User: How does this starting minibinder sit on its target, a bacterial Coenzyme Q-binding protein COQ10 START domain-containing protein?

Starting design: MEEKLKGLTPEERRYSIEQHELLMQLGEAIGIPRSEMEEYWQAGDDPSERVVRILRMLLAARR

Target: MPDVTVEREIVGVSAERVWTIARNLLDYPKFMEQVISVEQCDIPGVAHATAWVVLFNGNELQWTEADEYFDAVHRMTFEQISGDLAEWTGSFETIESGNSVIARYSVTFDLGVPALSHILHPLGEKAIRDNCGQMLREIEARSRHEDARA

This is the structural model for those sequences.
Amino acid sequence: MPDVTVEREIVGVSAERVWTIARNLLDYPKFMEQVISVEQCDIPGVAHATAWVVLFNGNELQWTEADEYFDAVHRMTFEQISGDLAEWTGSFETIESGNSVIARYSVTFDLGVPALSHILHPLGEKAIRDNCGQMLREIEARSRHEDARA
Amino acid sequence: MEEKLKGLTPEERRYSIEQHELLMQLGEAIGIPRSEMEEYWQAGDDPSERVVRILRMLLAARR
């Protein structure tokens, strides 16, 4: 039910380069300080699954998600399979806009504490907006580096 | 509170009491009225550890 959309306009970098960096989830720990690990995992019936460990001020959150990639339109989707939240579903996309690229995260979440949701979900929206905004800044910074190799 | 402790070993009982206290403290730090946190505790199922992680994440994000 709670939905968050976060965008960042990136100038001077191609949409293809931004997309290539963003879709490479396994590379995130190399350039995002808060991302401790991302590993491919095998889950029956799921073509692409990843396991995440992300640090929030000394507190680890862990989850697995199903990822789908639509490279022709620079879009990927993710949906939590198991983890610390009750729901974590969303998408990332890049959109060409004149001489710039709009990088956009859209997320639907549920913290899974329904009795407290009226208080917690506004805080959760802020936390997710801040995290997504940070990820977009880190993707932009990575996209401006000449060396995209590990 | 007493119903949630029913049938627990002494070790499990102590852990449950500690988790309750931690949840009340975290809720207060976030700005949740204690009465609402108590109501959640009485009605809620485990796992309290997940909720602790969520409350800590939200508290950190406020800063």

Model: It lies mainly along its third helix. Binder I54, L55, M57 and L58 meet a hydrophobic surface made of target F56, L61, L111, L120 and L123, while binder R50 and R53 engage target D84. Binder I32, M37 and Y40 gather around target L116. The structures and binding outcomes here are all predictions, with no affinity measurements behind them.

User: What does E to S at position 36 do?

Model: E36, in the second helix, hydrogen-bonds to target H118. Predicted binding is about the same, so the working design stays. Serine gives up that bond and only grazes target L116, suggesting the bond contributes little.

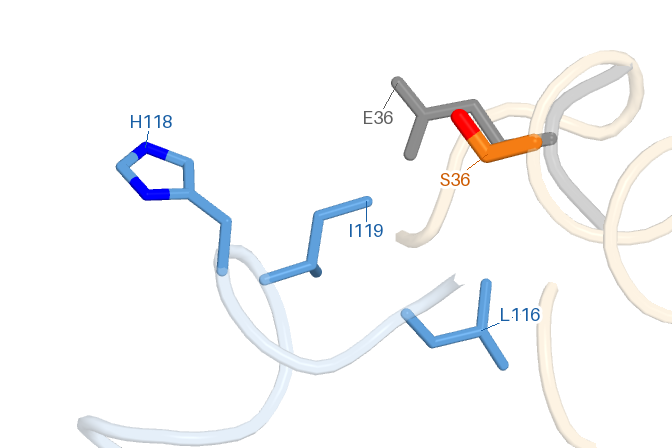
E to S at position 36 near target L116, H118 and I119, with the old side chain gray, the new one orange and target residues blue. In every panel, a dashed line is a polar contact in that particular model; the text counts only contacts that most of the models share.

User: And R to H at position 53 with I to F at position 54?

Model: R53 forms a salt bridge with target D84, and I54 rests on target L111. The pair is a predicted loss and is dropped. The variant cannot be placed reliably, so its contacts are unknown. Lost charge pairing or crowding by the phenylalanine ring could be responsible.

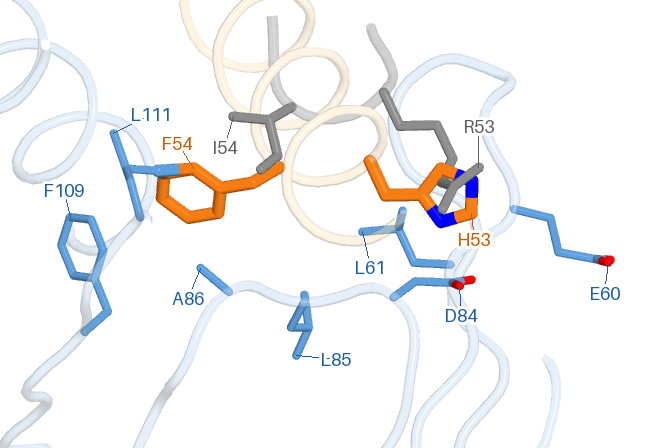
R to H at position 53 and I to F at position 54, near target L61, D84 and L111.

User: What about R to A at position 62?

Model: R62 lies against target L123. The mutation is a large predicted gain and enters the working design. Alanine keeps that contact, and binder M57 reaches target A127, though Y40 leaves target V113 and L55 leaves target L120. A small nonpolar group may suit this hydrophobic edge better than a long, charged one.

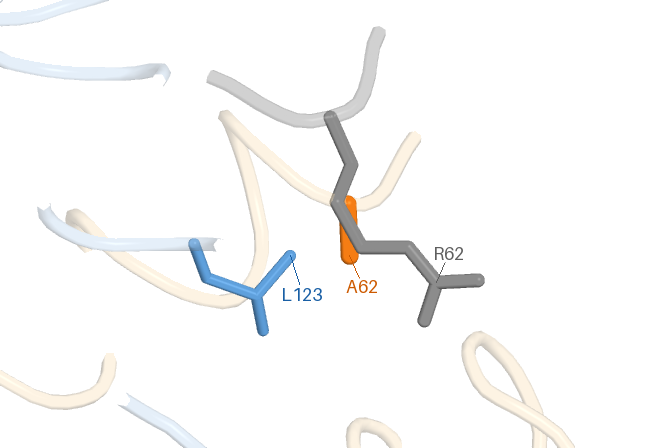
R to A at position 62 beside target L123.

User: How about D to G at position 45 with A to T at position 61?

Model: D45, in a loop, skims target G112, V113 and P114. A61 touches target A127 and has a backbone hydrogen bond with target K126. This variant is predicted to bind more tightly and becomes the working design. G45 has no lasting contact, while T61 hydrogen-bonds to target N57 and meets target L123, K126 and A127. Threonine's hydroxyl and methyl plausibly suit this mixed surface, but either mutation could contribute.

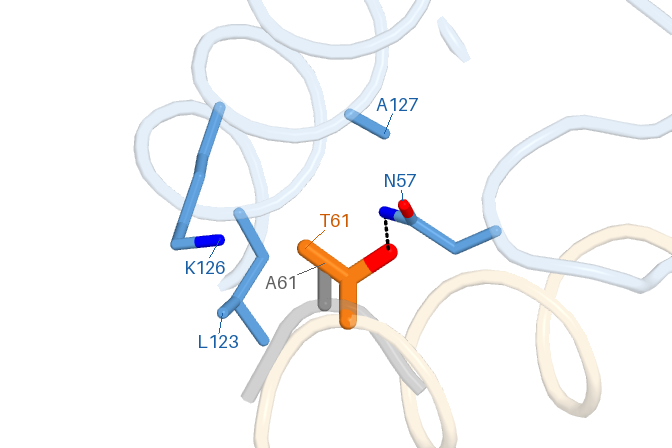
A to T at position 61 among target N57, L123, K126 and A127.

User: What happens with Y to L at position 40 and R to Q at position 56?

Model: Y40 now covers target A115, L116 and I119, while R56 brushes target N59. Together the mutations are expected to hurt greatly, and neither is kept. L40 meets target V113 and L116 but misses the other two, and Q56 still only brushes target N59. Losing the ring's reach may matter, though the pairing leaves the cause open.

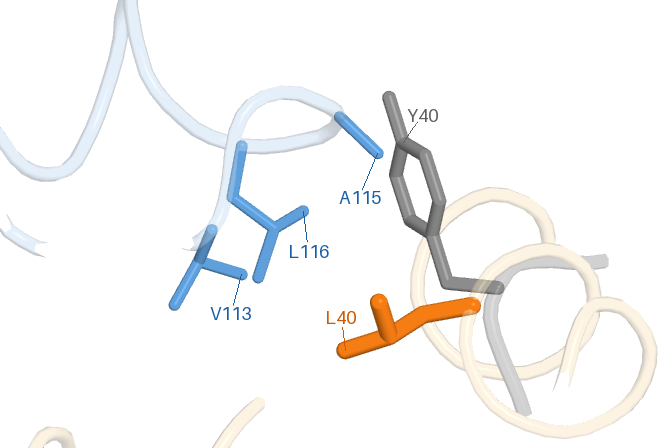
Y to L at position 40 near target V113, A115 and L116, with the old binder overlaid on the new pose.

User: And Y to L at position 40 with M to F at position 57?

Model: Y40 covers that same patch, and M57 lies against target F56, N59 and A127. This is a far poorer predicted binder and is set aside. L40 touches only target V113. F57 meets target F56, L61 and A127, and binder T61 loses its hydrogen bond to target N57. A rigid ring may fit less easily than methionine, but the leucine is also suspect.

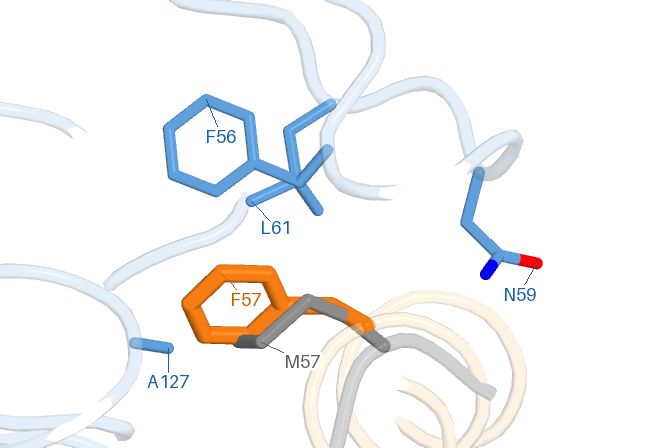
M to F at position 57 among target F56, N59, L61 and A127.

User: What about R to T at position 50 with T to D at position 61?

Model: R50 hydrogen-bonds to the backbone of target D84, L111 and G112, and T61 bonds to target N57. The combination is computed to be strongly unfavorable, so both original residues stay. T50 scarcely reaches target D84, and D61 holds no steady contact. The third helix probably loses an anchor near each end.

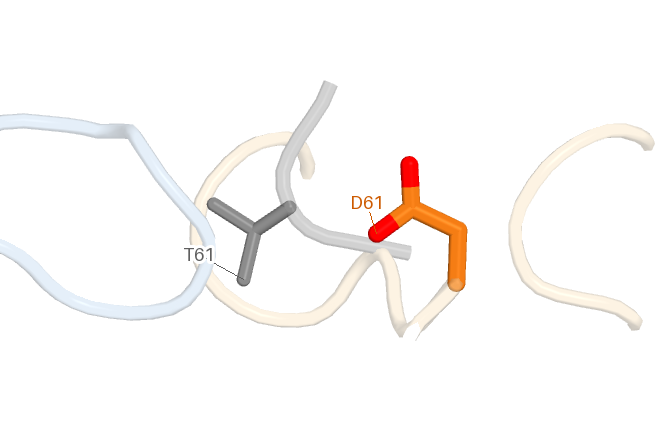
T to D at position 61, with the old binder overlaid on the new pose and no target residue close enough to draw.

User: How does R to D at position 53 fare with M to Y at position 57?

Model: R53 touches target Q62 and pairs with target D84, while M57 meets target F56, N59 and A127. The result is a large predicted loss, and the working design stands. Y57 contacts target F56, L61 and A127 and hydrogen-bonds to target N131, but D53 puts a negative charge beside target D84. Repulsion may outweigh anything tyrosine adds.

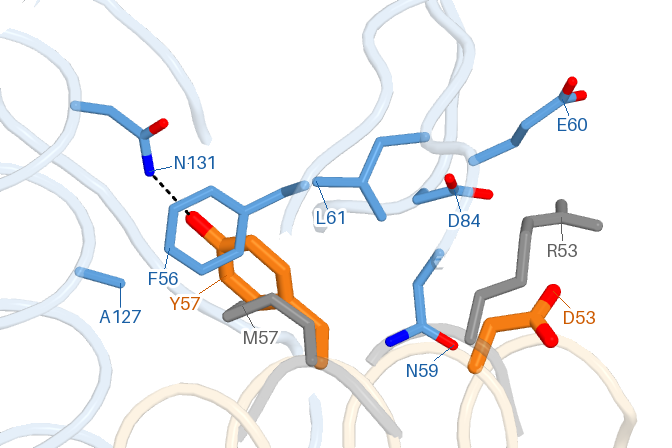
R to D at position 53 and M to Y at position 57, near target F56, D84, A127 and N131.

User: And R to L at position 53 with L to F at position 58?

Model: R53 holds its salt bridge, and L58 sits among target L111, L120 and L123. The variant is predicted to bind much more weakly and is dropped. L53 hardly touches target D84. F58 keeps leucine's partners and adds target G124, but binder L26 loses target L120. The missing salt bridge is a likely cause, perhaps alongside the extra bulk.

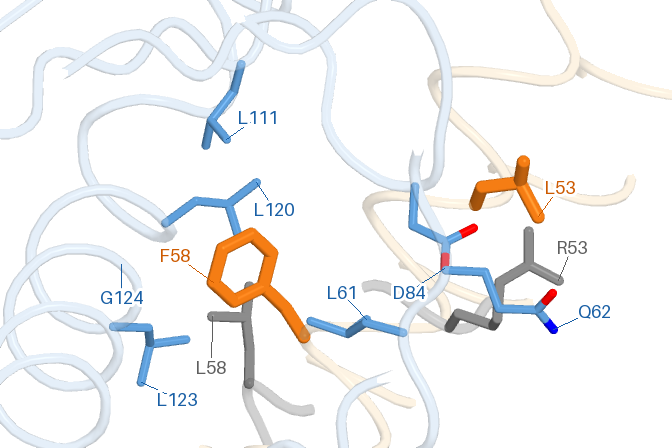
R to L at position 53 and L to F at position 58, near target D84, L111, L120 and L123.

User: What does R to E at position 53 do alone?

Model: It replaces the arginine that meets target Q62 and D84. This is expected to hurt, so R53 stays. Glutamate only grazes target E60, and binder I54 slips off target L61 and L85. Every replacement of R53 so far is consistent with a preference for positive charge opposite target D84.

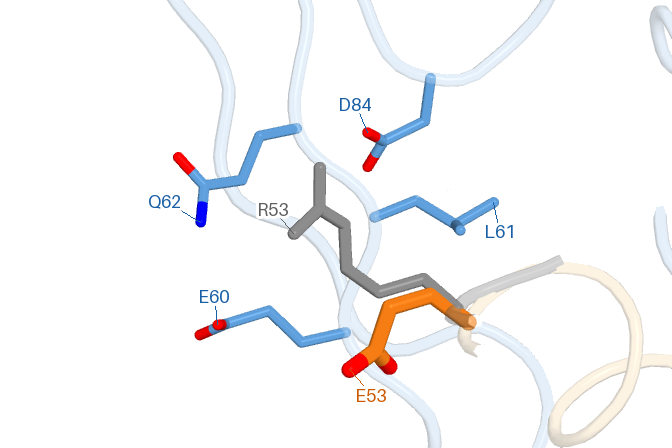
R to E at position 53 near target E60, L61, Q62 and D84.

User: What about A to G at position 43?

Model: A43, in the second helix, has no stable target contact. The mutation is computed to be roughly neutral and is not carried forward. Glycine makes no contact either, so the methyl group seems dispensable, although binder R50 loses some packing against target G112.

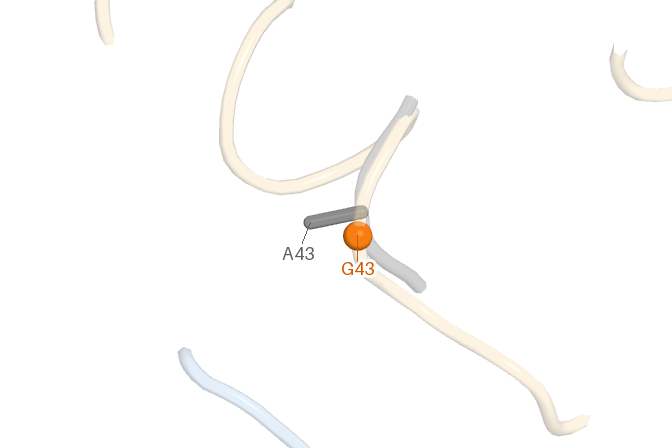
A to G at position 43, with no target residue close enough to draw.

User: And L to M at position 26 with R to H at position 56?

Model: L26, in the first helix, leans on target L120, and R56 lightly touches target N59. The predicted loss is large, and both mutations are discarded. No trustworthy pose emerges, so contacts cannot show which is responsible.

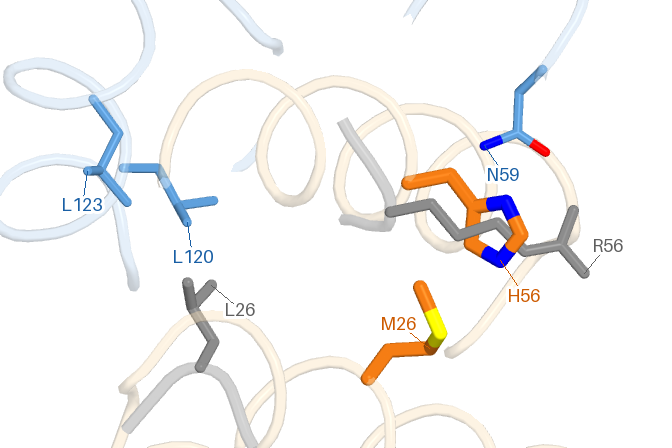
L to M at position 26 and R to H at position 56, near target N59, L120 and L123.

User: How about E to R at position 28?

Model: E28 sits in the first helix without a steady target partner. Predicted binding is essentially unchanged, and the working design keeps glutamate. Arginine finds no partner either, which probably explains why reversing the charge matters so little.

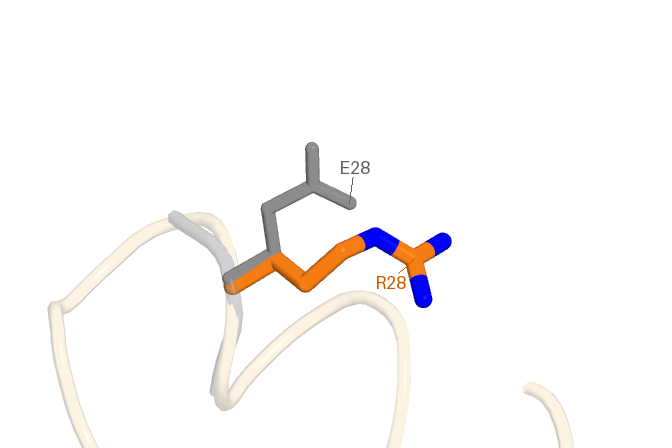
E to R at position 28, with no target residue near enough to show.

User: What comes of E to R at position 18 with L to A at position 58?

Model: E18, in the first helix, has no regular target contact, whereas L58 meets target L111, L120 and L123. This is a poorer predicted binder and is not kept. R18 stays off the target, and A58 retains only target L123. Binder L26 and I30 also lose contacts, while L55 gains target L120. Thinner packing or the charge reversal could be the cause.

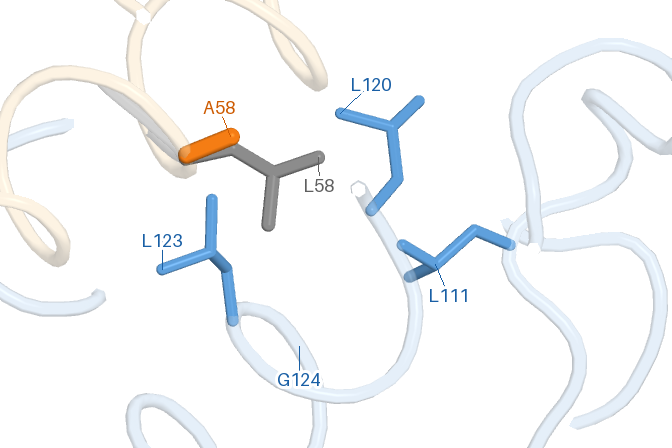
L to A at position 58 near target L111, L120, L123 and G124.

User: And R to Q at position 56 by itself?

Model: R56 makes only glancing contact with target N59. The mutation is computed to be strongly unfavorable, so arginine stays. Glutamine touches that residue just as lightly, leaving the result unexplained locally. Binder L26, I30 and I54 lose target L120, L123 and L61 respectively, hinting at a wider shift. This mutation could also account for the earlier loss when it accompanies Y to L at position 40.

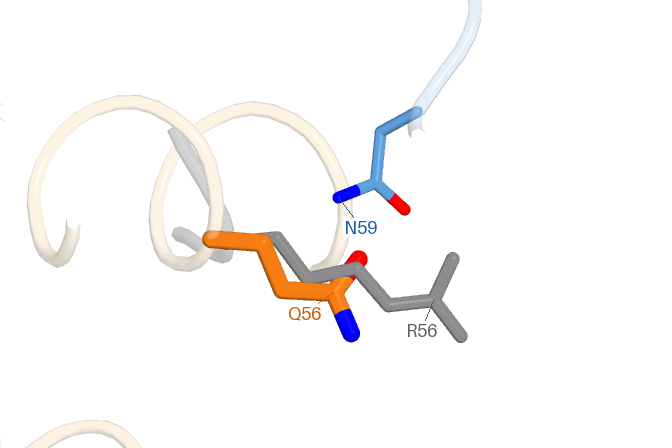
R to Q at position 56 beside target N59.

User: What does L to Y at position 26 do?

Model: L26 rests against target L120. The variant is predicted to bind far more weakly and is dropped. Tyrosine finds no steady contact, while binder I54 loses target L61 and D84 and binder M57 loses target A127. The larger ring may disturb how the third helix sits.

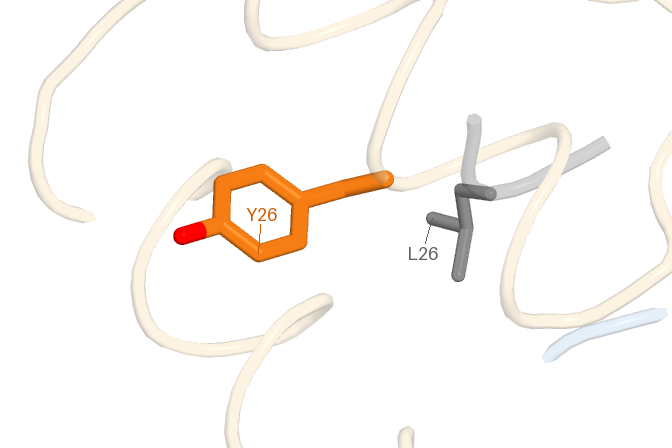
L to Y at position 26, with the old binder overlaid on the new pose and no target residue close enough to draw.

User: What about G to I at position 44 with L to A at position 58?

Model: G44, in a loop, has no lasting target contact, and L58 meets target L111, L120 and L123. The pair is a predicted gain and joins the working design. I44 reaches target L116, while A58 keeps only target L123. Binder V51 and L55 pick up target V113 and L120, as L26 and I30 lose their contacts. Since A58 also appears in a poorer variant, isoleucine's new hydrophobic contact is the likelier source of the gain, though neither mutation is tested alone.

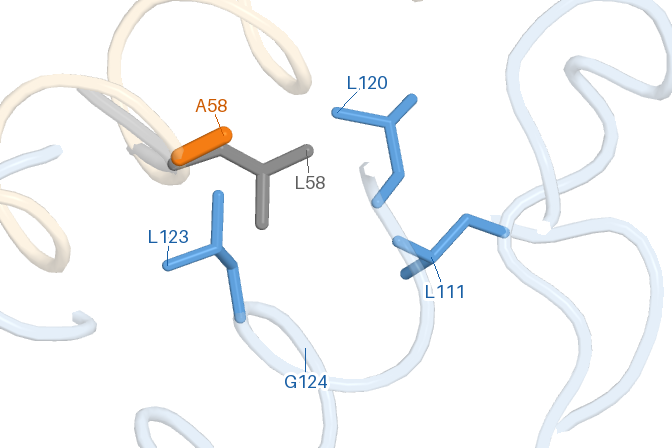
L to A at position 58 beside target L111, L120, L123 and G124.

User: Which design is best overall, and what does this target want?

Model: That working design is the best, a far better predicted binder than the start. It carries G to I at position 44, D to G at position 45, L to A at position 58, A to T at position 61 and R to A at position 62, and its interface is modelled with confidence.

Final design: MEEKLKGLTPEERRYSIEQHELLMQLGEAIGIPRSEMEEYWQAIGDPSERVVRILRMALATAR

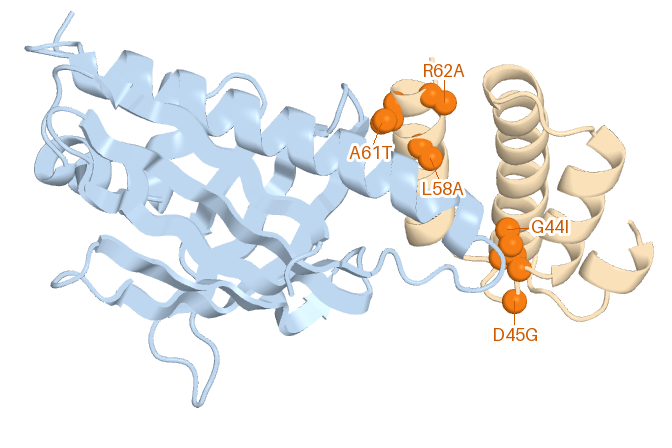
The whole final complex, with the target pale blue, the binder pale orange and side chains that differ from the start as orange spheres.

The predictions favor a hydrophobic third helix with polar anchors near both ends. At one end, binder R50 bonds to the backbone of target D84, L111 and G112, and R53 pairs with target D84. At the other, T61 bonds to target N57. Between them, binder I54, L55 and M57 cover target F56, L111, L120 and A127.

They also favor alanine at position 62 against target L123, and accept it at position 58 alongside I44. Nonpolar or aromatic side chains at binder positions 23, 32, 40 and 44 cover target L116 and I119. Arginine is preferred at position 56 despite its modest contact, while positions 28, 36 and 43 tolerate the mutations tried.

The predictions argue against an acid at position 53, glutamine at 56 and tyrosine at 26. Aromatic rings at 54, 57 or 58, leucine at 40, threonine at 50 and aspartate at 61 also look risky, though that evidence comes only from paired mutations.